The target is a gamma-butyrobetaine hydroxylase-like N-terminal domain-containing protein from Chloroflexota.

Target sequence: MTAPRPKEITLDRTRRMLVVGWQDGHLSEYGWRGLRASCPCAECAGGDENMGRPPDPREFFKTDSPGPRNTLNEVGLVGNYALTLTWGDGHHAGIFNWAFLRGLCPCPQCFPSQSSV

Starting nanobody, numbered sequentially along the chain: EVQLVESGGGLVQPGGSLRLSCAASGRTISNYTMAWFRQAPGQEREFVAGISPSGILILYADSVRGRFTNSRDNSKNTLYLQMNSLRAEDTAVYYCAALRSSANSIGIPEDSYDYWGQGTLVTVSS

Predicted starting complex, target first:
């Protein structure tokens, strides 16, 4: 199957979300705290051996914690395959490739099992 | 009905700077996402930089981030690309593109964009 590709990116400062419209028509809404908690870089994963762990949408159901660490300042495009996110505390090491980002989508279609809650 | 005309291209040495302009006419660009794309010989056209109608969301390709600055002046109906620290791989025809959009959105693939300029050539060569 073809890897997911974005069509449009929207930054929603009022709701503190990054919104990705995908070429297949799907819409993903990612709270900033959840994106930061999901950062795939070695530092955020707890070491090089933890890099590559699968995306976990459950981070987007946890209580927001506004502040510089969870404030999305800048979005960058990495080649044709990923985003990099720059945060208010200066962190920018994570590379969110399209498959990882799509796997983080917390909507009921992409993450139907809110099973424990 | 938006016409876009790029200018400012030329020959420059590696490490040099150029400033590209994209003059729009027909409509104000205040409700349009504006973007720069480039195409090197034998390559597909690639996204370089985008700026939302509000100017709050600005997106750069990783290959130009930190070296290029995308900006807009809605009062002059003009988009700019300041290109610093130019490299040979920046050699391309640069295109201005426009898409009517919401205030904080940027389209990514080229087929999101409805209006295009004719392009301006940038050659980085010693």
């Amino acid at each position: 199957m073809t890897a997911p590709r974005p069509k449009e990116i929207t930054l929603d400062r009022t709701r503190r979300m990054l919104v990705v419209g995908w070429q297949d028509g799907h819409l993903s809404e990612y709270g900033w705290r959840g994106l930061r908690a999901s950062c795939p870089c070695a530092e955020c994963a707890g070491g090089d051996e933890n890099m590559g762990r699968p995306p976990d949408p459950r981070e987007f159901f946890k209580t927001d914690s506004p502040g510089p660490r969870n404030t999305l300042n800048e979005v960058g495009l990495v080649g044709n395959y990923a985003l990099t996110l720059t945060w208010g505390d200066g962190h920018h090491a994570g590379i969110f490739n399209w498959a990882f980002l799509r796997g983080l989508c917390p909507c009921p279609q992409c993450f139907p099992s809110q099973s424990s809650v | 009905e938006v016409q876009l005309v790029e200018s400012g291209g030329g020959l420059v040495q590696p490490g040099g700077s150029l400033r590209l302009s994209c003059a729009a006419s027909g409509r104000t660009i205040s409700n349009y996402t504006m973007a720069w794309f480039r195409q090197a010989p034998g390559q597909e056209r690639e996204f370089v930089a985008g700026i939302s109608p509000s100017g709050i969301l600005i997106l750069y390709a990783d290959s130009v981030r930190g070296r290029f600055t995308n900006s807009r002046d809605n009062s002059k109906n003009t988009l700019y690309l300041q290109m610093n620290s130019l490299r040979a791989e920046d050699t391309a025809v640069y295109y201005c593109a426009a898409l009517r959009s919401s205030a904080n959105s940027i389209g990514i693939p080229e087929d999101s964009y409805d209006y295009w300029g004719q392009g301006t050539l940038v050659t980085v060569s010693s």

All structures and outcomes here are computed predictions, and none was measured.

## Round 1: positions 57, 106 and 108

Changing the binder's L to Y at position 57, I to F at 106 and I to L at 108 was computed to be unfavorable. Originally, L57 in CDR2 lay against target I9, T10 and L11. In CDR3, I106 and I108 made backbone hydrogen bonds to target I9 and K7, and I108 also touched P6, I9 and L77. The variant had no reliable pose, leaving the cause unclear.

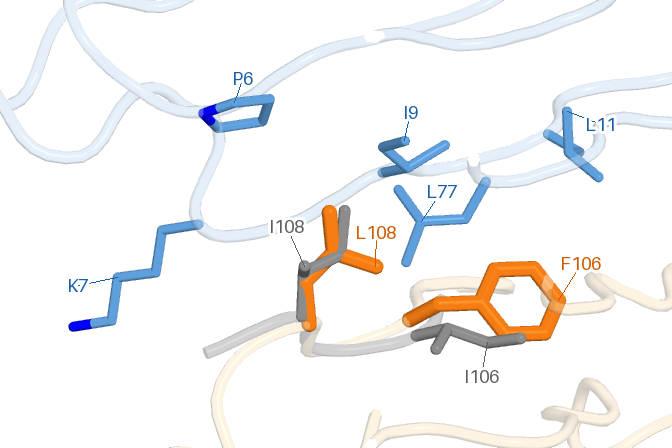
I108L and I106F near target P6, K7, I9 and L77, with old side chains gray, new ones orange and target residues blue. Here and below, any dashes link polar atoms that lie close in one sampled model; the discussion ignores those that don't recur across predictions.

## Round 2: positions 57, 105 and 106

L to Y at position 57, S to Q at 105 and I to P at 106 were computed to be strongly unfavorable. CDR3's S105 had hydrogen-bonded to target E8 and T10, but this variant could not be placed confidently. Proline lacks an amide hydrogen and may have disrupted backbone pairing with target I9.

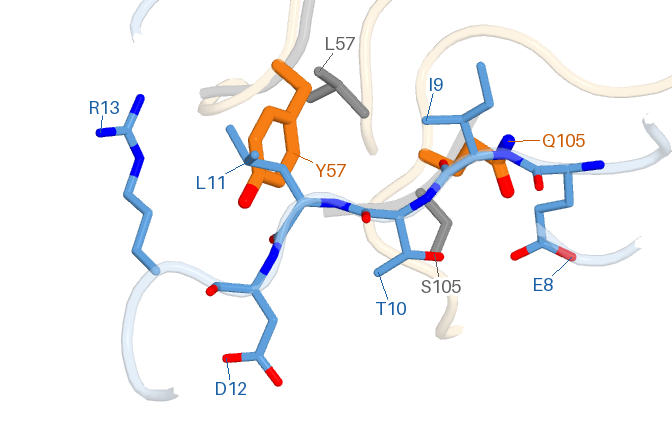
S105Q and L57Y laid onto the earlier pose, near target E8 through R13.

## Round 3: positions 59, 106 and 112

L to Y at position 59, I to Q at 106 and S to P at 112 came out strongly unfavorable. CDR2's L59 had rested against target V75 and G76, while CDR3's S112 only grazed target K7. With no dependable new pose, the three effects could not be separated.

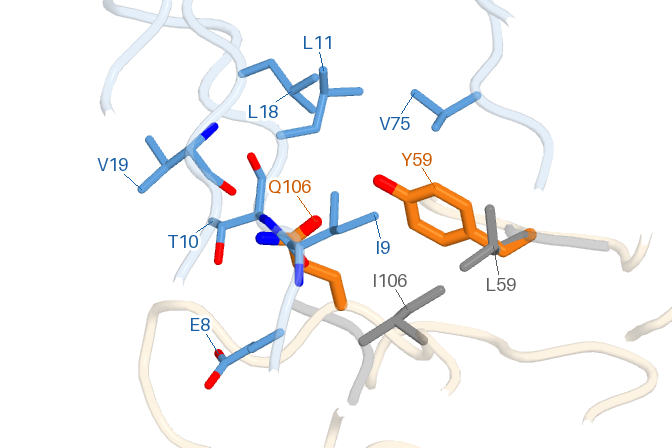
L59Y and I106Q laid onto the earlier pose, near target I9, L11 and V75.

## Round 4: positions 59, 105 and 107

The computed result of L to V at position 59, S to E at 105 and G to D at 107 was also strongly unfavorable, and the pose was uncertain. Binder S105 and G107 had both been beside target E8, so two new acidic side chains there may have caused repulsion.

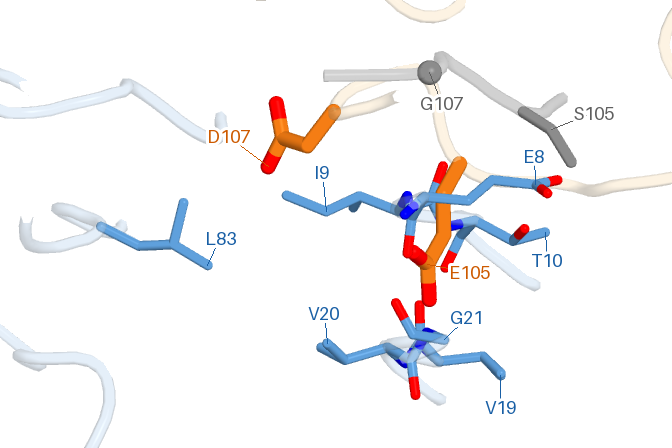
S105E and G107D laid onto the earlier pose, near target E8, I9 and T10.

## Round 5: positions 56, 106 and 108

I to L at position 56, I to V at 106 and I to N at 108 were computed to be unfavorable. CDR2's I56 had leaned on target R13. No trustworthy pose emerged, though polar asparagine seemed a poor match for the nonpolar target residues around binder I108.

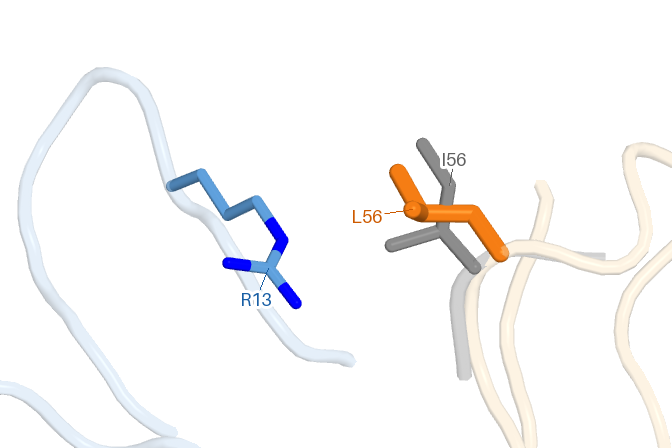
I56L laid onto the earlier pose, beside target R13.

## Round 6: position 59

On its own, L to K at position 59 was computed to be strongly unfavorable. Leucine had covered target V75 and G76, and the lysine variant lacked a credible pose. This nonpolar patch probably offered little to compensate for burying a charge.

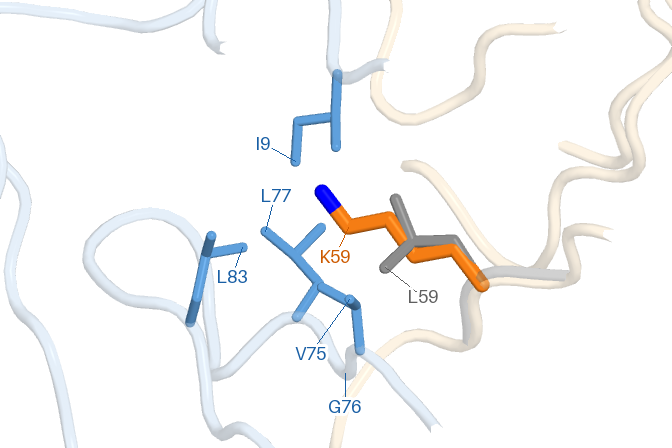
L59K laid onto the earlier pose, near target V75, G76 and L77.

## Round 7: position 57

L to S at position 57 was computed to be favorable and became the running best. Serine traded leucine's contacts with target I9, T10 and L11 for a hydrogen bond to the L11 backbone. Binder D62 gained a bond to target T84, while binder I56, N104 and S105 lost contacts with target R13, L11 and T10, respectively. The new bonds may have helped, but this mixed exchange did not clearly explain the gain.

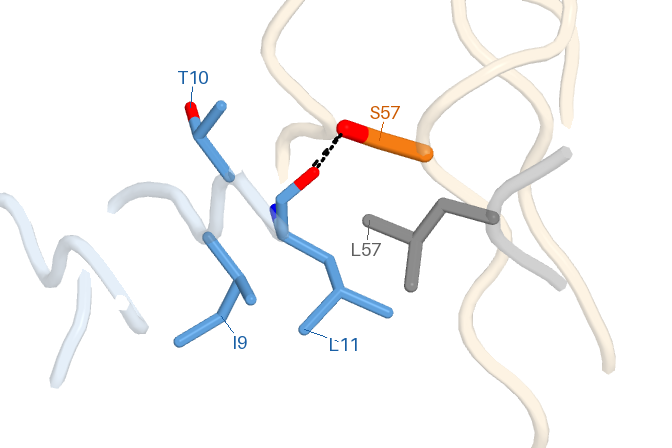
L57S beside target I9, T10 and L11.

## Round 8: positions 56, 57 and 106

Together, I to G at position 56, S to F at 57 and I to V at 106 were computed to be strongly favorable, giving a new running best. Binder G56 made a backbone hydrogen bond to target R13, which isoleucine had only brushed. F57 exchanged serine's bond for nonpolar contact with target I9, L11 and V75, and V106 kept the backbone bond to I9.

Binder N104 and S105 recovered their bonds to target L11 and T10, and S112 gained one to the K7 backbone, while the D62 bond to T84 disappeared. Flexible glycine may have helped the ring settle, but no mutation could be credited alone.

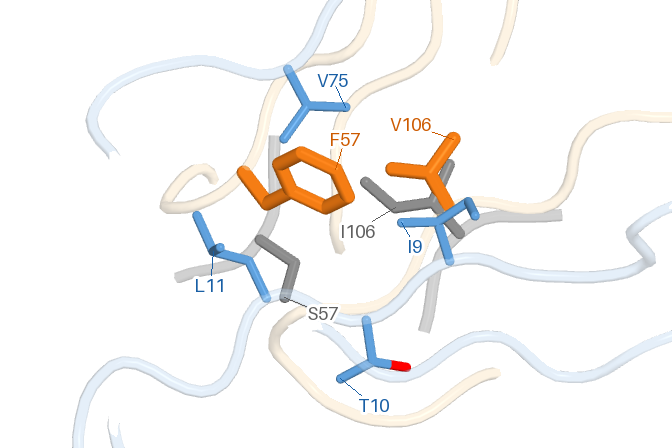
S57F and I106V near target I9, T10, L11 and V75.

## Round 9: positions 57, 105 and 109

F to Y at position 57, S to D at 105 and P to R at 109 proved strongly unfavorable in the computation. CDR3's P109 had sat against target K7. The new pose was unreliable, but like charges may have clashed twice: binder D105 with target E8, and R109 with K7.

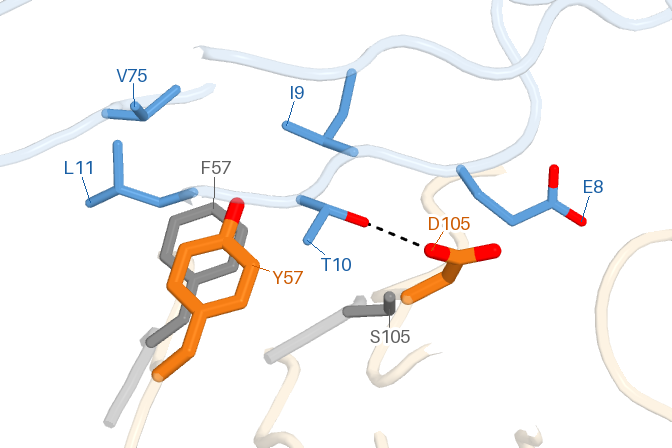
F57Y and S105D near target E8 through L11 and V75.

## Round 10: positions 101, 104 and 112

S to V at position 101, N to I at 104 and S to D at 112, all in CDR3, were computed to be strongly unfavorable. S101 had hardly reached target E8, while N104 and S112 had bonded to the backbone of target L11 and K7. Without a convincing pose, the loss went unexplained.

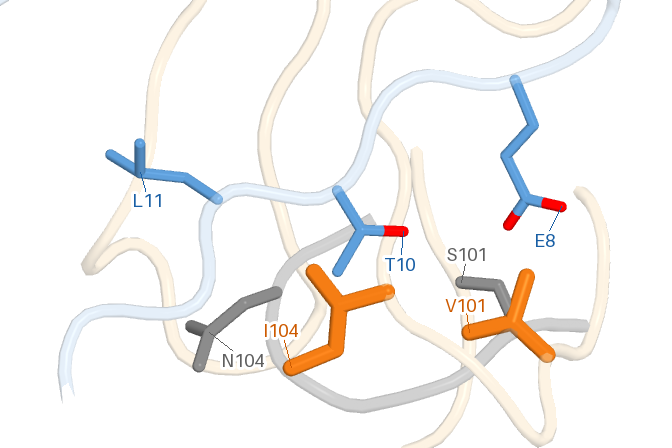
N104I and S101V laid onto the earlier pose, near target E8, T10 and L11.

## Round 11: positions 58, 105 and 109

I to T at position 58, S to T at 105 and P to L at 109 were computed to be favorable, and all three entered the running best. CDR2's position 58 still only skimmed target V75. T105 kept the hydrogen bond to target T10 and touched E8 without bonding to it. L109 reached beyond target K7 to P6 and Q23.

Binder F57 added contact with target T10 and S112 settled against K7, while I108 lost I9. Leucine's wider coverage plausibly contributed, though it was not tested alone.

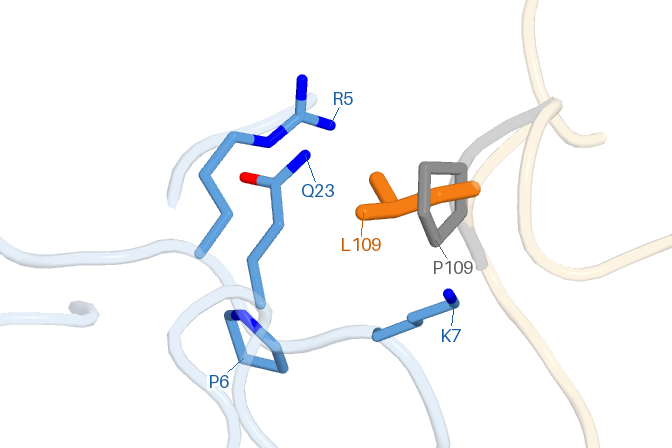
P109L near target R5, P6, K7 and Q23.

## Round 12: positions 57, 104 and 107

F to Y at position 57, N to I at 104 and G to Q at 107 were computed to be strongly unfavorable, with no well-defined pose. Binder F57 had covered target I9 through L11 and V75, and N104 had paired with L11. Tyrosine at 57 and isoleucine at 104 had each appeared in earlier losses, but never alone.

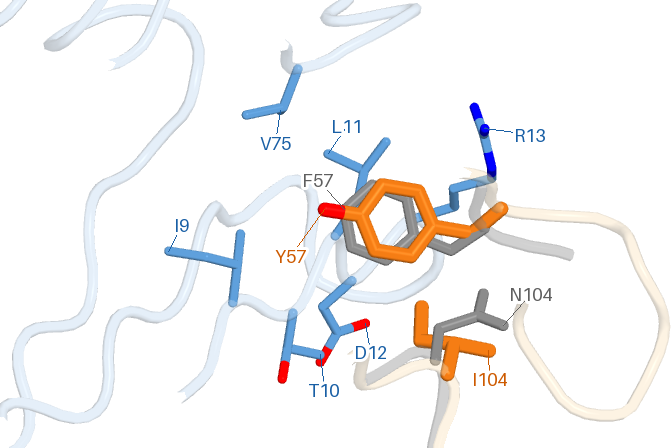
F57Y and N104I near target I9 through R13 and V75.

## Round 13: position 109

L to I at position 109 was computed to be about neutral, so leucine stayed. Isoleucine kept target K7 and Q23 but lost P6. Binder I108 regained target I9, and S112 lost its packing against K7. Either branched side chain apparently suited this site.

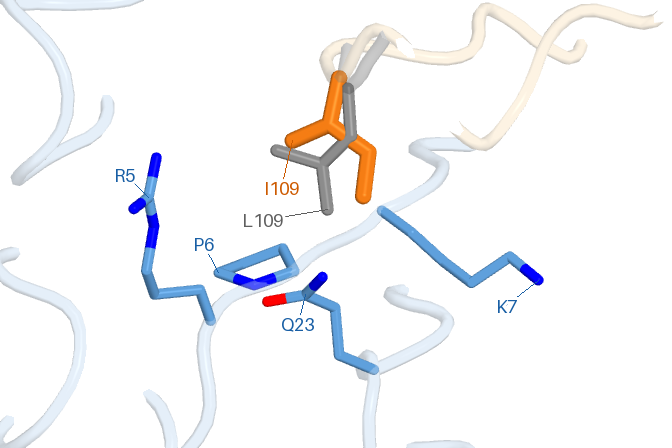
L109I near target R5, P6, K7 and Q23.

## Round 14: positions 57, 59 and 112

The combination of F to N at position 57, L to I at 59 and S to G at 112 was computed to be unfavorable. N57 bonded to the backbone of target I9 and still touched L11, but gave up packing against T10 and V75. I59 kept target I9 and V75 but lost G76, and G112 let go of K7. These losses apparently outweighed the new bond and binder I108's renewed contact with I9.

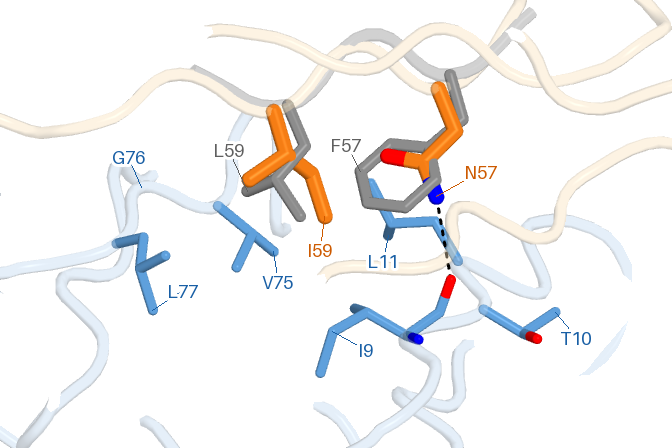
F57N and L59I near target I9, L11, V75 and G76.

## Round 15: positions 57, 103 and 105

F to V at position 57, A to T at 103 and T to F at 105 were computed to be unfavorable. V57 retained only target T10, and CDR3's position 103 lost its faint contact there. F105 spread across target E8, I9, T10, V19 and L27 but lacked threonine's hydrogen bond.

Binder N104's bond moved from target L11 to T10, G56 lost R13, and L109 lost P6. The ring's extra coverage may have come at the cost of the surrounding fit.

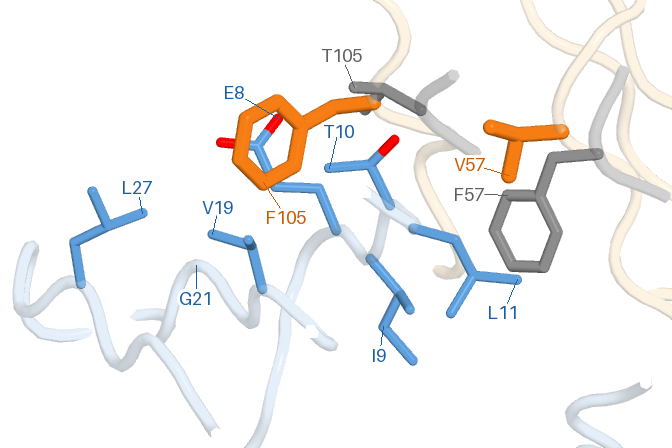
T105F and F57V near target E8 through L11, V19 and L27.

## Round 16: positions 57, 108 and 111

F to W at position 57, I to A at 108 and D to W at 111 were computed to be strongly unfavorable. W57 touched the same target residues as phenylalanine. In CDR3, W111 met target R5 and Q23 and bonded to the P6 backbone, where aspartate had been marginal. Binder L99 also gained target E8.

A108 kept its backbone bond to target K7 and touched P6 and I9, but no longer reached L77 or W98. Losing that hydrophobic anchor was a plausible, though unisolated, cause.

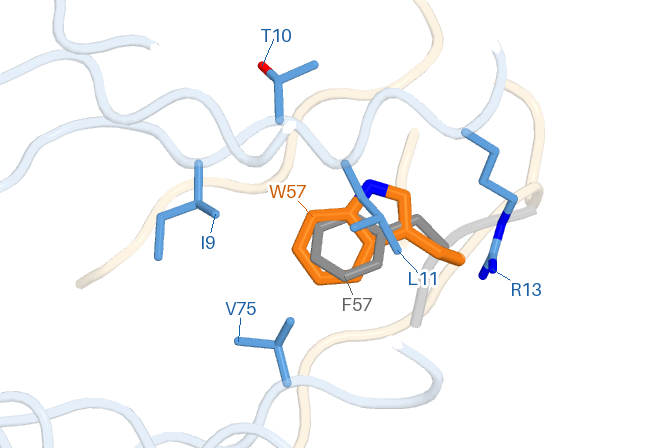
F57W near target I9, T10, L11 and V75.

## What the predictions favor

The best design came from round 11, with a confidently modelled interface and a large computed improvement over the start. It carried the mutations to G56, F57, T58, T105, V106 and L109.

Final sequence: EVQLVESGGGLVQPGGSLRLSCAASGRTISNYTMAWFRQAPGQEREFVAGISPSGGFTLYADSVRGRFTNSRDNSKNTLYLQMNSLRAEDTAVYYCAALRSSANTVGILEDSYDYWGQGTLVTVSS

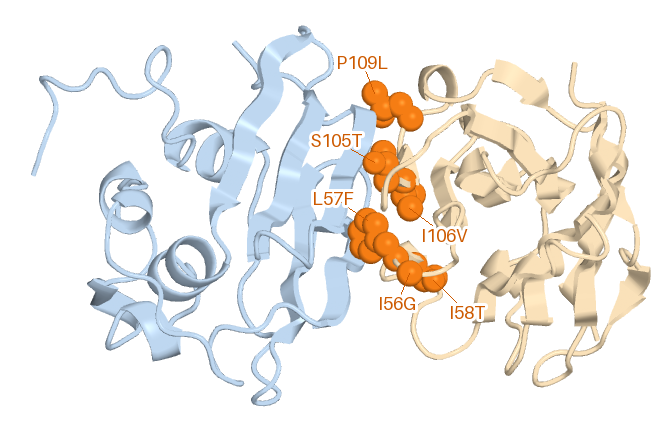
The final complex, with the target pale blue, the binder pale orange and side chains differing from the start as orange spheres.

The predictions favor a CDR3 that pairs along the target's strand, with binder N104, V106 and I108 making backbone bonds to target L11, I9 and K7. Around these, they favor a small hydroxyl side chain at binder 105 for target T10, a sizable aliphatic one at 108 for L77 and W98, and leucine or isoleucine at 109 for K7 and Q23. Binder S112 adds another bond to target K7.

In CDR2, the favored combination is G56 by target R13, F57 over I9, L11 and V75, and L59 against V75 and G76. The framework contributed too, although it was never varied: binder F47, Y60 and D62 met target L77, and R65 formed a salt bridge with E74.

The clearest thing to avoid is lysine at binder 59. Combined mutations also argue, less directly, against tyrosine at 57, isoleucine at 104, proline at 106, a small or polar residue at 108, and acidic side chains beside target E8.